Interviewer: The target is perlucin-like, from Haliotis: MFSLKVLVIMCSMFGTAVGECPSGYLRHEESCYALIYIKASWAEAAVYCQAVGAHLAYVETASEQNFLEGLLGRSSSSLSTGYVWLGAIEYLVRGEWQWGFKGGKVVQTWWNPGSPEYISKNGERQACLTLTRSLGFKWNDEFCDVRHNFICETDAAEPGSLVG

The starting minibinder is: MSEEKIERVIAAVRKVLERVADIGEEPAYEDAIYLFDKAKKFLAGDGVTQDQFVDVIKNMKNRHEDQELKDLLDELADIAKE

The two are predicted to dock like this:
Amino acid sequence: MFSLKVLVIMCSMFGTAVGECPSGYLRHEESCYALIYIKASWAEAAVYCQAVGAHLAYVETASEQNFLEGLLGRSSSSLSTGYVWLGAIEYLVRGEWQWGFKGGKVVQTWWNPGSPEYISKNGERQACLTLTRSLGFKWNDEFCDVRHNFICETDAAEPGSLVG
Amino acid sequence: MSEEKIERVIAAVRKVLERVADIGEEPAYEDAIYLFDKAKKFLAGDGVTQDQFVDVIKNMKNRHEDQELKDLLDELADIAKE
């Protein structure tokens, strides 16, 4: 037997996509994640995610890192390389990293031992962030033009967030 | 260079990067990554001179049609020359 308050709540949820993820995405907390099996440079991956209303994945908490390790562990045999792009790039000061061009400073990190290496070749340098299969999907720096699979992330926030 | 100039260059580069993200096109992202690397070296005094950095900015400007991006690159170049 439903009360009037329960019916109103159910109707409100019917009118919004509260907490839903787009098709093909997996929810974790307030975010939705999709592993994209296309090999792309960091820039190509960033544009791909943006074109579908997402961004290259940010990892800001241990809970998010653990979730992605699990997701990639389960998908490991399907990966095109031993690396998967995340949305970080080394920022204007050496050793400081930023989430995309707009996403803010990287604070918490999960680097492989000895990473970031900042290897330079022919005036180019490893400045883009990957998860590394061989070390349990911890962090590694990589040349941004190398092609890897990648993870897109978008908010699980419902369209009603547009109204404020 | 002065701390003030460094901060102004950083702010101008950020505006360029944000516009590139708004455009959402691969060639702009690739140019922004290159500019970003050269900006780091310019600010650190590490192998990129003012003239070289200005050339990087002008080359990027010449490869793109977006007027707002071009105006932001001009602003960055002006600040770099100060």
């Amino acid at each position: 037997m439903f009360s009037l308050k329960v019916l109103v709540i159910m109707c409100s949820m019917f009118g919004t996509a509260v907490g839903e993820c787009p098709s093909g995405y997996l929810r974790h907390e307030e975010s939705c994640y999709a592993l994209i099996y296309i090999k792309a440079s960091w820039a190509e991956a960033a544009v791909y995610c943006q074109a579908v209303g997402a961004h290259l994945a940010y990892v800001e908490t241990a809970s998010e890192q653990n979730f992605l390790e699990g997701l990639l562990g389960r998908s490991s045999s399907s990966l095109s390389t031993g690396y998967v792009w995340l949305g970080a790039i080394e920022y204007l000061v050496r050793g400081e990293w930023q989430w995309g061009f707009k996403g803010g400073k990287v604070v918490q990190t999960w680097w492989n031992p000895g990473s970031p290496e900042y290897i330079s070749k022919n005036g180019e340098r490893q400045a883009c962030l990957t998860l590394t299969r061989s070390l349990g999907f911890k962090w590694n720096d990589e040349f941004c033009d190398v092609r890897h699979n990648f993870i897109c992330e978008t908010d699980a926030a419902e369209p009603g967030s547009l109204v404020g | 260079m002065s701390e003030e100039k460094i901060e102004r260059v950083i702010a101008a580069v950020r505006k360029v990067l944000e516009r590139v993200a708004d455009i959402g096109e691969e060639p702009a992202y690739e140019d922004a990554i290159y500019l970003f690397d050269k900006a780091k070296k310019f600010l650190a005094g590490d192998g990129v001179t003012q003239d070289q950095f200005v050339d990087v900015i002008k080359n990027m400007k010449n490869r793109h049609e977006d007027q707002e991006l071009k105006d932001l690159l001009d602003e960055l170049a002006d600040i770099a020359k100060e």

Designer: All structures and binding changes here are computational predictions, not measurements.

Interviewer: What happens with p.Tyr29Ala + p.Lys40Ala, in the binder's second helix?

Designer: Computed binding drops sharply, so the starting design remains the baseline. Tyr29 lies against the target's Trp42, Ala43, Ala46, Val47 and Phe101 and hydrogen-bonds to its Gln50, while Lys40 forms a salt bridge with target Glu90. With both cut back to alanine, the binder cannot be placed reliably. Either loss could be responsible.

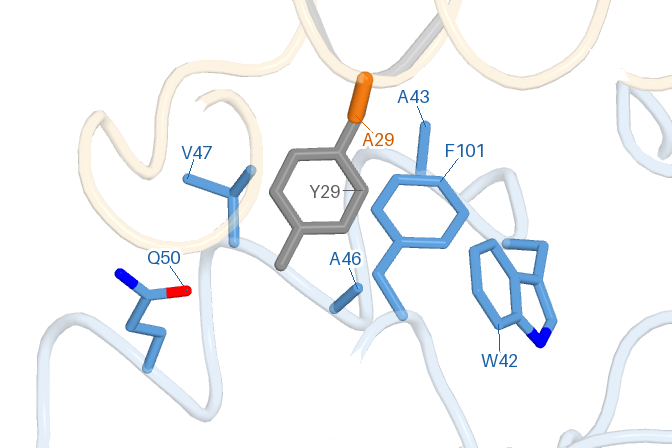
The p.Tyr29Ala mutation, overlaid on the earlier pose, with the old side chain gray, the new one orange, and target residues including Trp42, Gln50 and Phe101 blue. Each close-up shows one of several predicted models, with close polar atoms joined by dashes; only those that persist from model to model count as bonds in the text.

Interviewer: And p.Asp22Gly, in the first helix?

Designer: It is predicted to destabilize the complex greatly. Asp22 pairs with the positive charge of target Lys102, and the variant has no dependable binding position. Glycine removes that pairing and may also loosen the helix.

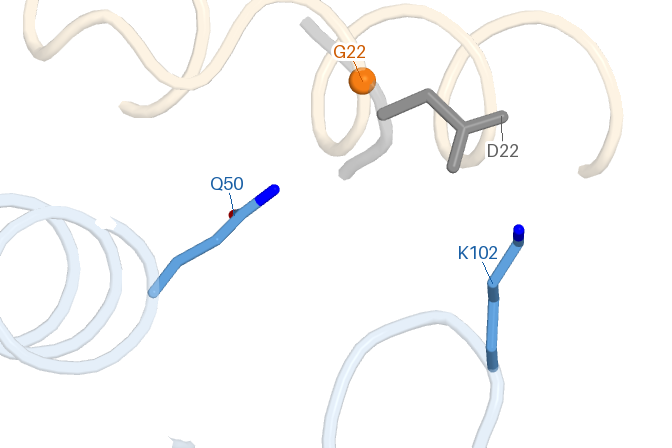
The p.Asp22Gly mutation with target Gln50 and Lys102.

Interviewer: What does p.Glu30Val do in the second helix?

Designer: The modelled interaction gets stronger, and this variant becomes the baseline. Glu30 sits near another negative charge, target Glu44, whereas valine just grazes target Ala43. Relief of repulsion is the likely benefit, though a salt bridge also appears between binder Asp46 and target Arg94.

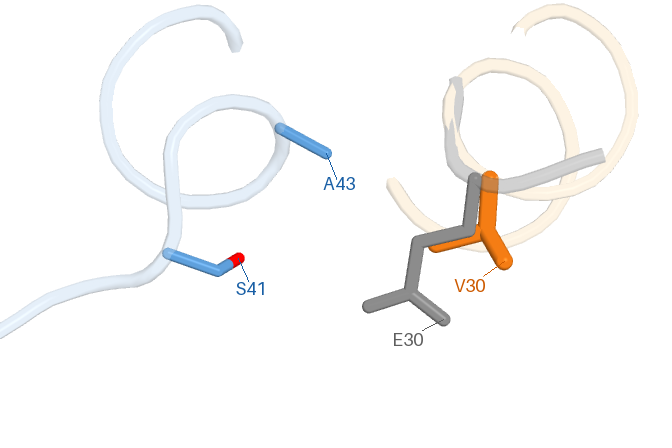
The p.Glu30Val mutation with target Ser41 and Ala43.

Interviewer: From there, how does p.Glu18Tyr + p.Val30Lys fare?

Designer: Computed binding goes down. In the first helix, Tyr18 keeps glutamate's contact with target Lys102 and adds a hydrogen bond to its backbone. Lys30, like valine, hardly reaches target Ala43. The binder's Asp46 loses its salt bridge, but neither mutation can be singled out for the decline.

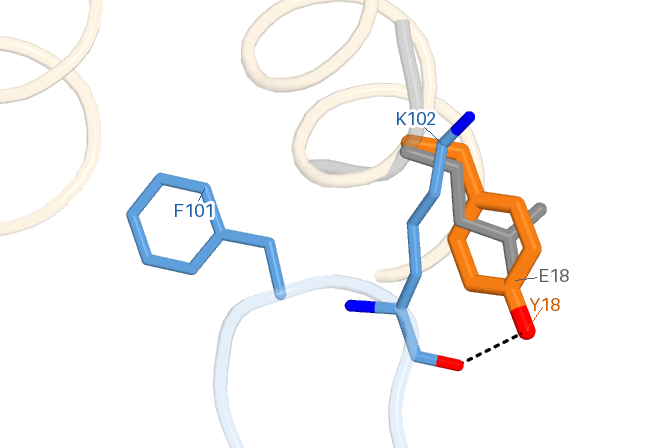
The p.Glu18Tyr mutation with target Phe101 and Lys102.

Interviewer: What about p.Ile33Val, in the second helix?

Designer: That weakens the modelled interaction. Both side chains rest on target Trp42, and valine also meets target Cys144, so the contacts alone don't explain it. Perhaps the smaller side chain fills this hydrophobic space less completely.

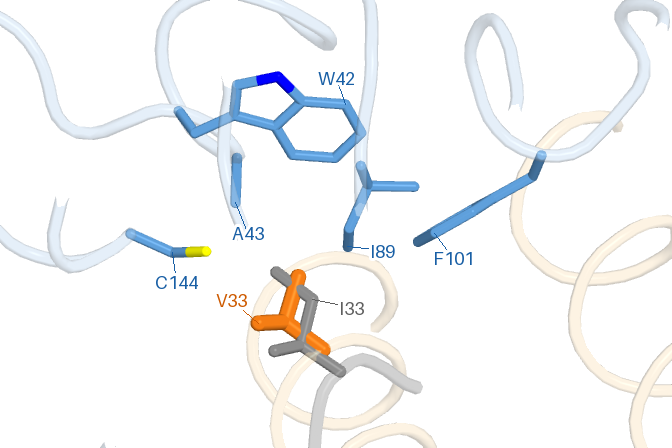
The p.Ile33Val mutation with target residues including Trp42, Ile89 and Cys144.

Interviewer: And p.Ile10Lys + p.Leu17Met, both in the first helix?

Designer: Computed binding goes up, and both mutations join Val30 in the baseline. Position 10 still touches target Leu92, and position 17 target Phe101. Meanwhile, binder Arg14 loses a hydrogen bond to target Tyr91, and binder Asp46 its salt bridge, so the gain has no obvious source. Flexible methionine may fit the aromatic ring better, but the credit belongs to the pair.

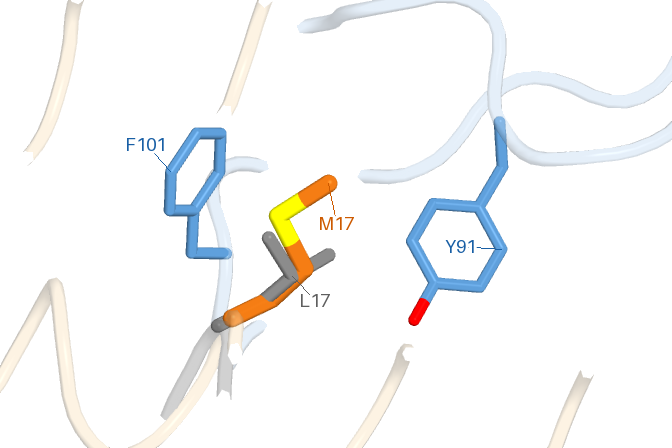
The p.Leu17Met mutation with target Tyr91 and Phe101.

Interviewer: What comes of p.Phe36Lys, in the second helix?

Designer: The modelled interaction gets far weaker. Phe36 nestles against the target's Ile89 and Tyr91, while lysine only brushes target Glu124, with the binder sitting differently. A charged group probably suits this hydrophobic patch poorly, since burying it means giving up water.

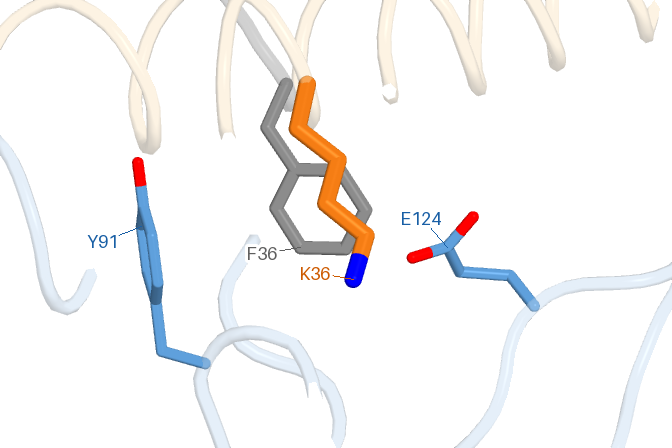
The p.Phe36Lys mutation, with the old binder overlaid on the new pose, near target Tyr91 and Glu124.

Interviewer: How about p.Lys40Leu, a turn further along?

Designer: Computed binding is about the same, and the baseline keeps lysine. Leucine gives up the salt bridge to target Glu90, retains contact with the target's Leu92 and reaches its Val93. The added hydrophobic contact may offset the lost charge pair.

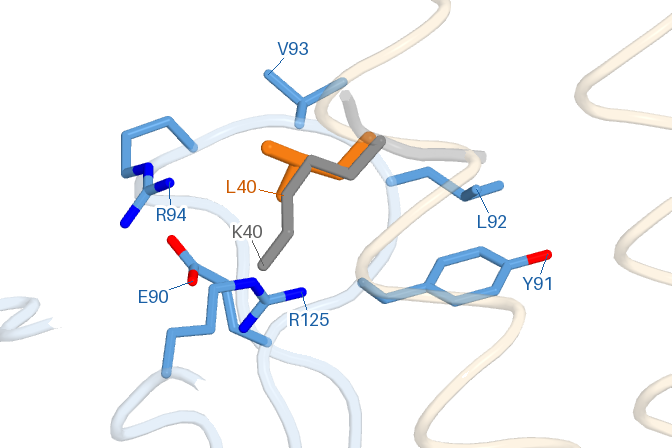
The p.Lys40Leu mutation with target residues including Glu90, Leu92 and Val93.

Interviewer: Back in the first helix, what does p.Ala21Leu do?

Designer: A large destabilization is predicted. Ala21 sits against target Lys102, and its backbone hydrogen-bonds to target Gln50. With leucine, no trustworthy arrangement of the complex emerges. The helix seems to approach too closely here to accommodate a bulky side chain.

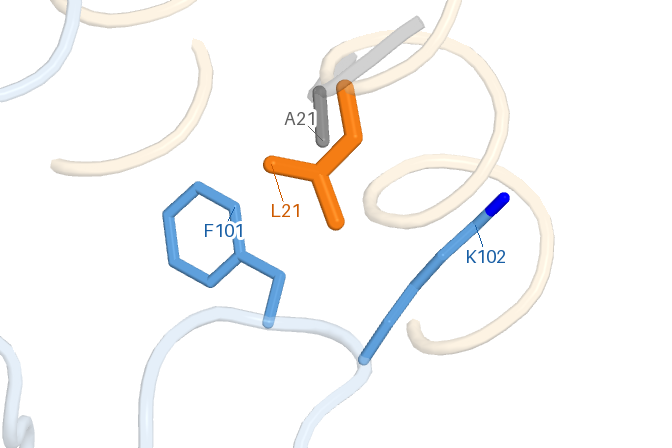
The p.Ala21Leu mutation with target Phe101 and Lys102.

Interviewer: And next door, p.Asp22Val?

Designer: Computed binding falls. The salt bridge to target Lys102 disappears, as does binder Glu18's contact with that lysine, and valine merely skims target Gln50. Since glycine also does poorly here, the negative charge appears to matter.

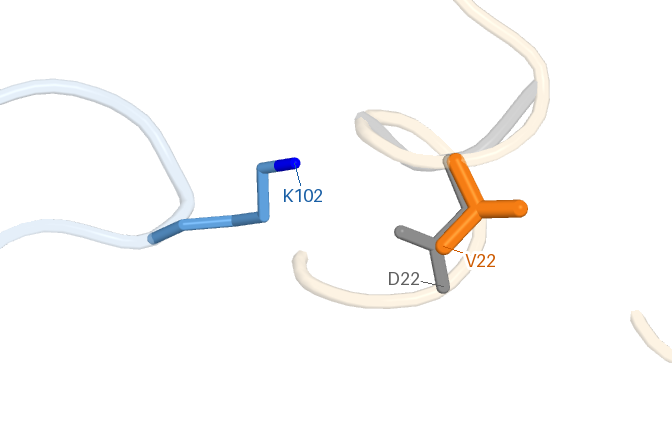
The p.Asp22Val mutation with target Lys102.

Interviewer: What is the effect of p.Val30Trp?

Designer: It is predicted to destabilize the complex. Tryptophan reaches much further than valine, spreading over the target's Ser41, Ala43, Cys144 and Asp145. However, binder Tyr29 loses touch with target Ala43, and binder Ile33 with target Cys144. The large ring may gain its contacts at its neighbours' expense.

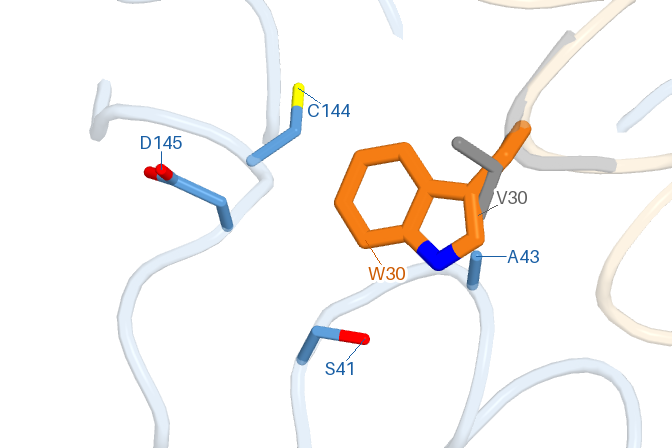
The p.Val30Trp mutation with target Ser41, Ala43, Cys144 and Asp145.

Interviewer: How does p.Lys10Met compare with the baseline?

Designer: The modelled interaction is weaker. Both residues lie against target Leu92, so the contacts offer no reason. Lysine is favoured over methionine here, although that doesn't establish its share in the earlier double mutation.

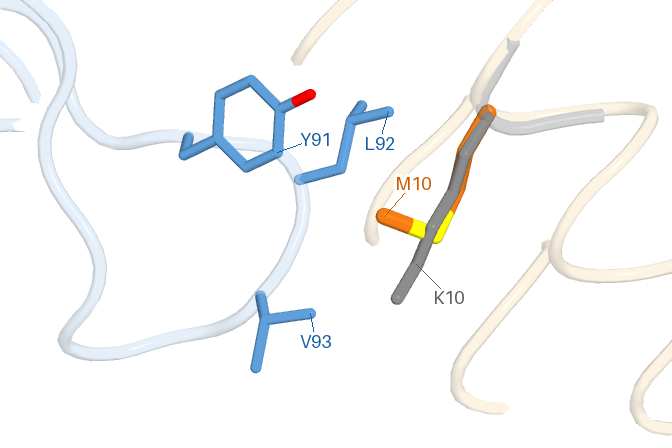
The p.Lys10Met mutation with target Tyr91, Leu92 and Val93.

Interviewer: What about p.Gly24Tyr + p.Ile33Val?

Designer: Computed binding goes down steeply. In the loop between the helices, Tyr24 leans on target Gln50, which glycine scarcely reaches. Val33 keeps isoleucine's partners, the target's Trp42, Ile89 and Cys144. But binder Ala21 loses its hydrogen bond to Gln50, and binder Tyr29 its contact with Trp42. The new tyrosine may crowd the interface, though Val33 is unfavourable alone in an earlier variant and could contribute.

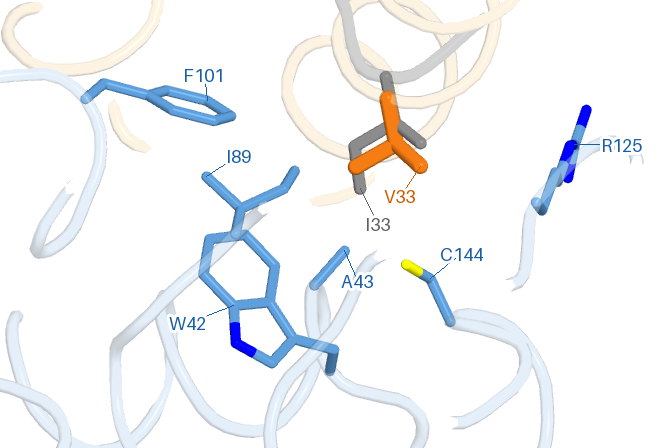
The p.Ile33Val mutation with target residues including Trp42, Ile89 and Cys144.

Interviewer: And p.Phe36Leu?

Designer: The modelled interaction gets much stronger, making this the baseline. Leucine keeps the contact with target Tyr91 and trades target Ile89 for Leu92. Nearby, binder Ile33 now meets target Gln126, binder Tyr34 meets target Glu124, and binder Asp37 hydrogen-bonds to the backbone of target Arg125. A smaller residue that stays hydrophobic, unlike lysine, may let the helix settle against that target loop.

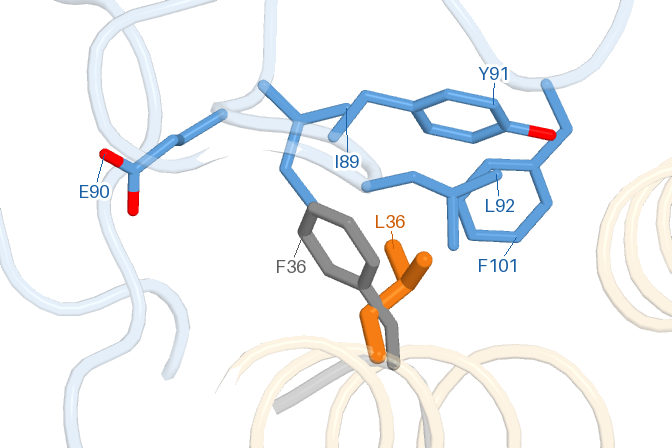
The p.Phe36Leu mutation with target residues including Ile89, Tyr91 and Leu92.

Interviewer: What does p.Lys38Leu do on the same helix?

Designer: Computed binding hardly moves, so lysine stays. It lightly touches the target's Gly123 and Glu124, while leucine has no lasting partner. Shifts elsewhere may cancel out: binder Leu36 gains target Ile89, for example, while binder Tyr34 loses Glu124.

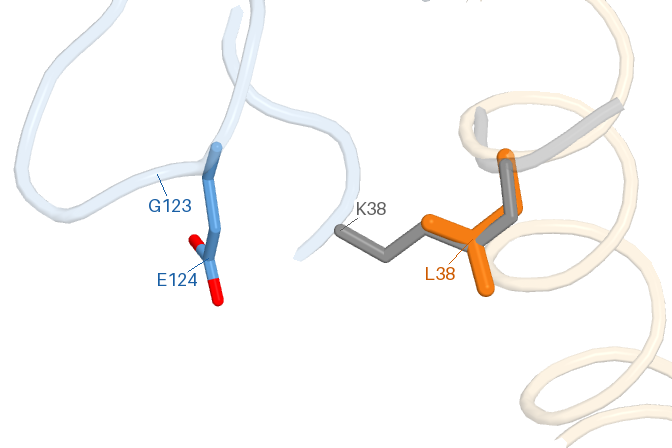
The p.Lys38Leu mutation with target Gly123 and Glu124.

Interviewer: And p.Glu26His, near the start of that helix?

Designer: Predicted stability is essentially unchanged, and the mutation isn't kept. Both residues contact the target's Ala43 and Glu44. Histidine removes a negative charge near Glu44, so easing an apparent repulsion doesn't always help.

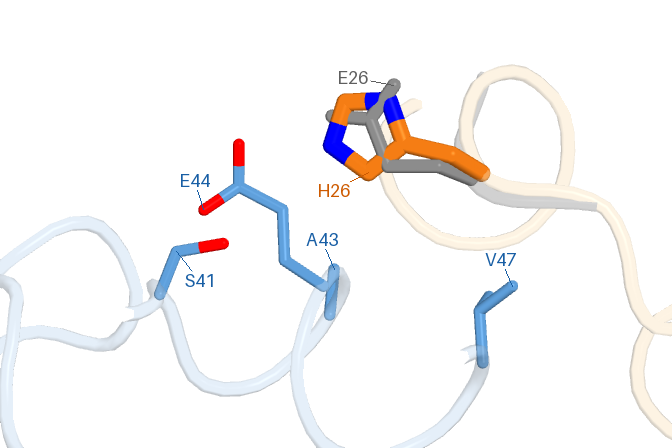
The p.Glu26His mutation with target residues including Ala43 and Glu44.

Interviewer: How does p.Gly24Ile fare?

Designer: The modelled interaction holds about level, and glycine remains. Isoleucine turns glancing contacts with the target's Val47 and Gln50 into fuller ones. This loop position apparently tolerates some bulk without profiting from it.

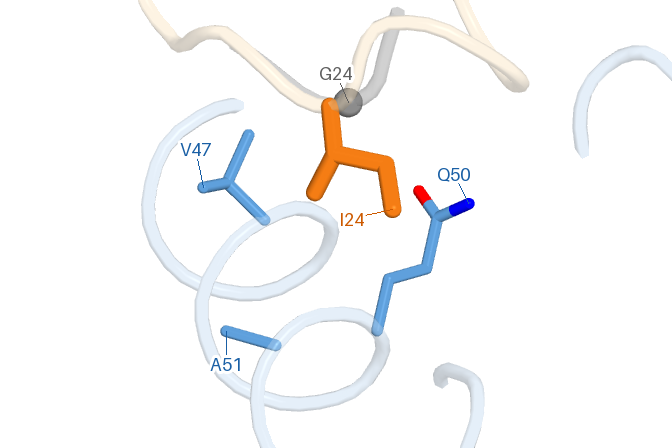
The p.Gly24Ile mutation with target Val47, Gln50 and Ala51.

Interviewer: What about p.Glu18Asn?

Designer: There is no appreciable change in computed binding, so the baseline stands. Asparagine rests against target Lys102 as glutamate does, suggesting that charge matters less here than at binder position 22.

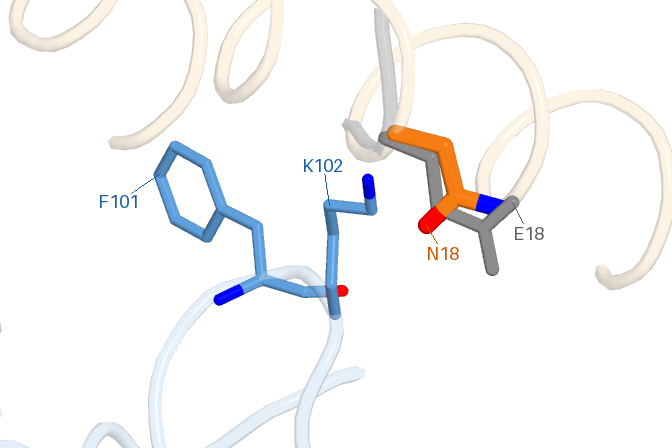
The p.Glu18Asn mutation with target Phe101 and Lys102.

Interviewer: Which design ranks highest overall?

Designer: The one carrying p.Ile10Lys + p.Leu17Met + p.Glu30Val + p.Phe36Leu, whose computed binding is far above the starting design's: MSEEKIERVKAAVRKVMERVADIGEEPAYVDAIYLLDKAKKFLAGDGVTQDQFVDVIKNMKNRHEDQELKDLLDELADIAKE

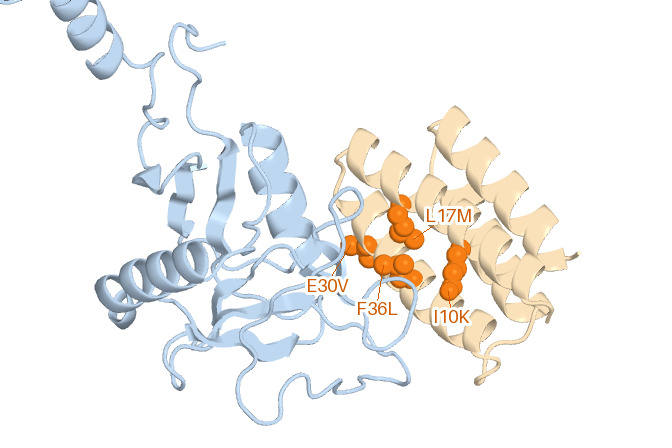
The whole final complex, with the target pale blue, the binder pale orange and the mutated side chains as orange spheres.

Interviewer: So what does this target want from a binder?

Designer: The predictions favour a closely fitted hydrophobic face. On the binder's second helix, Tyr29 covers the target's Trp42 region and Phe101 while hydrogen-bonding to its Gln50, though it is never varied alone. Position 33 prefers isoleucine to valine, and position 36 prefers leucine to phenylalanine. On the first helix, Val13 meets target Leu92, and Met17 and Val20 meet target Phe101.

Around that face, the predictions favour a small Ala21, an acidic Asp22 facing target Lys102, a compact, uncharged Val30, and Lys10 together with Met17. Binder positions 18, 24, 26, 38 and 40 each tolerate the single mutation tried there. The things to avoid are lysine at 36, bulk at 21 or 30, a negative charge at 30, and loss of the salt bridge at 22.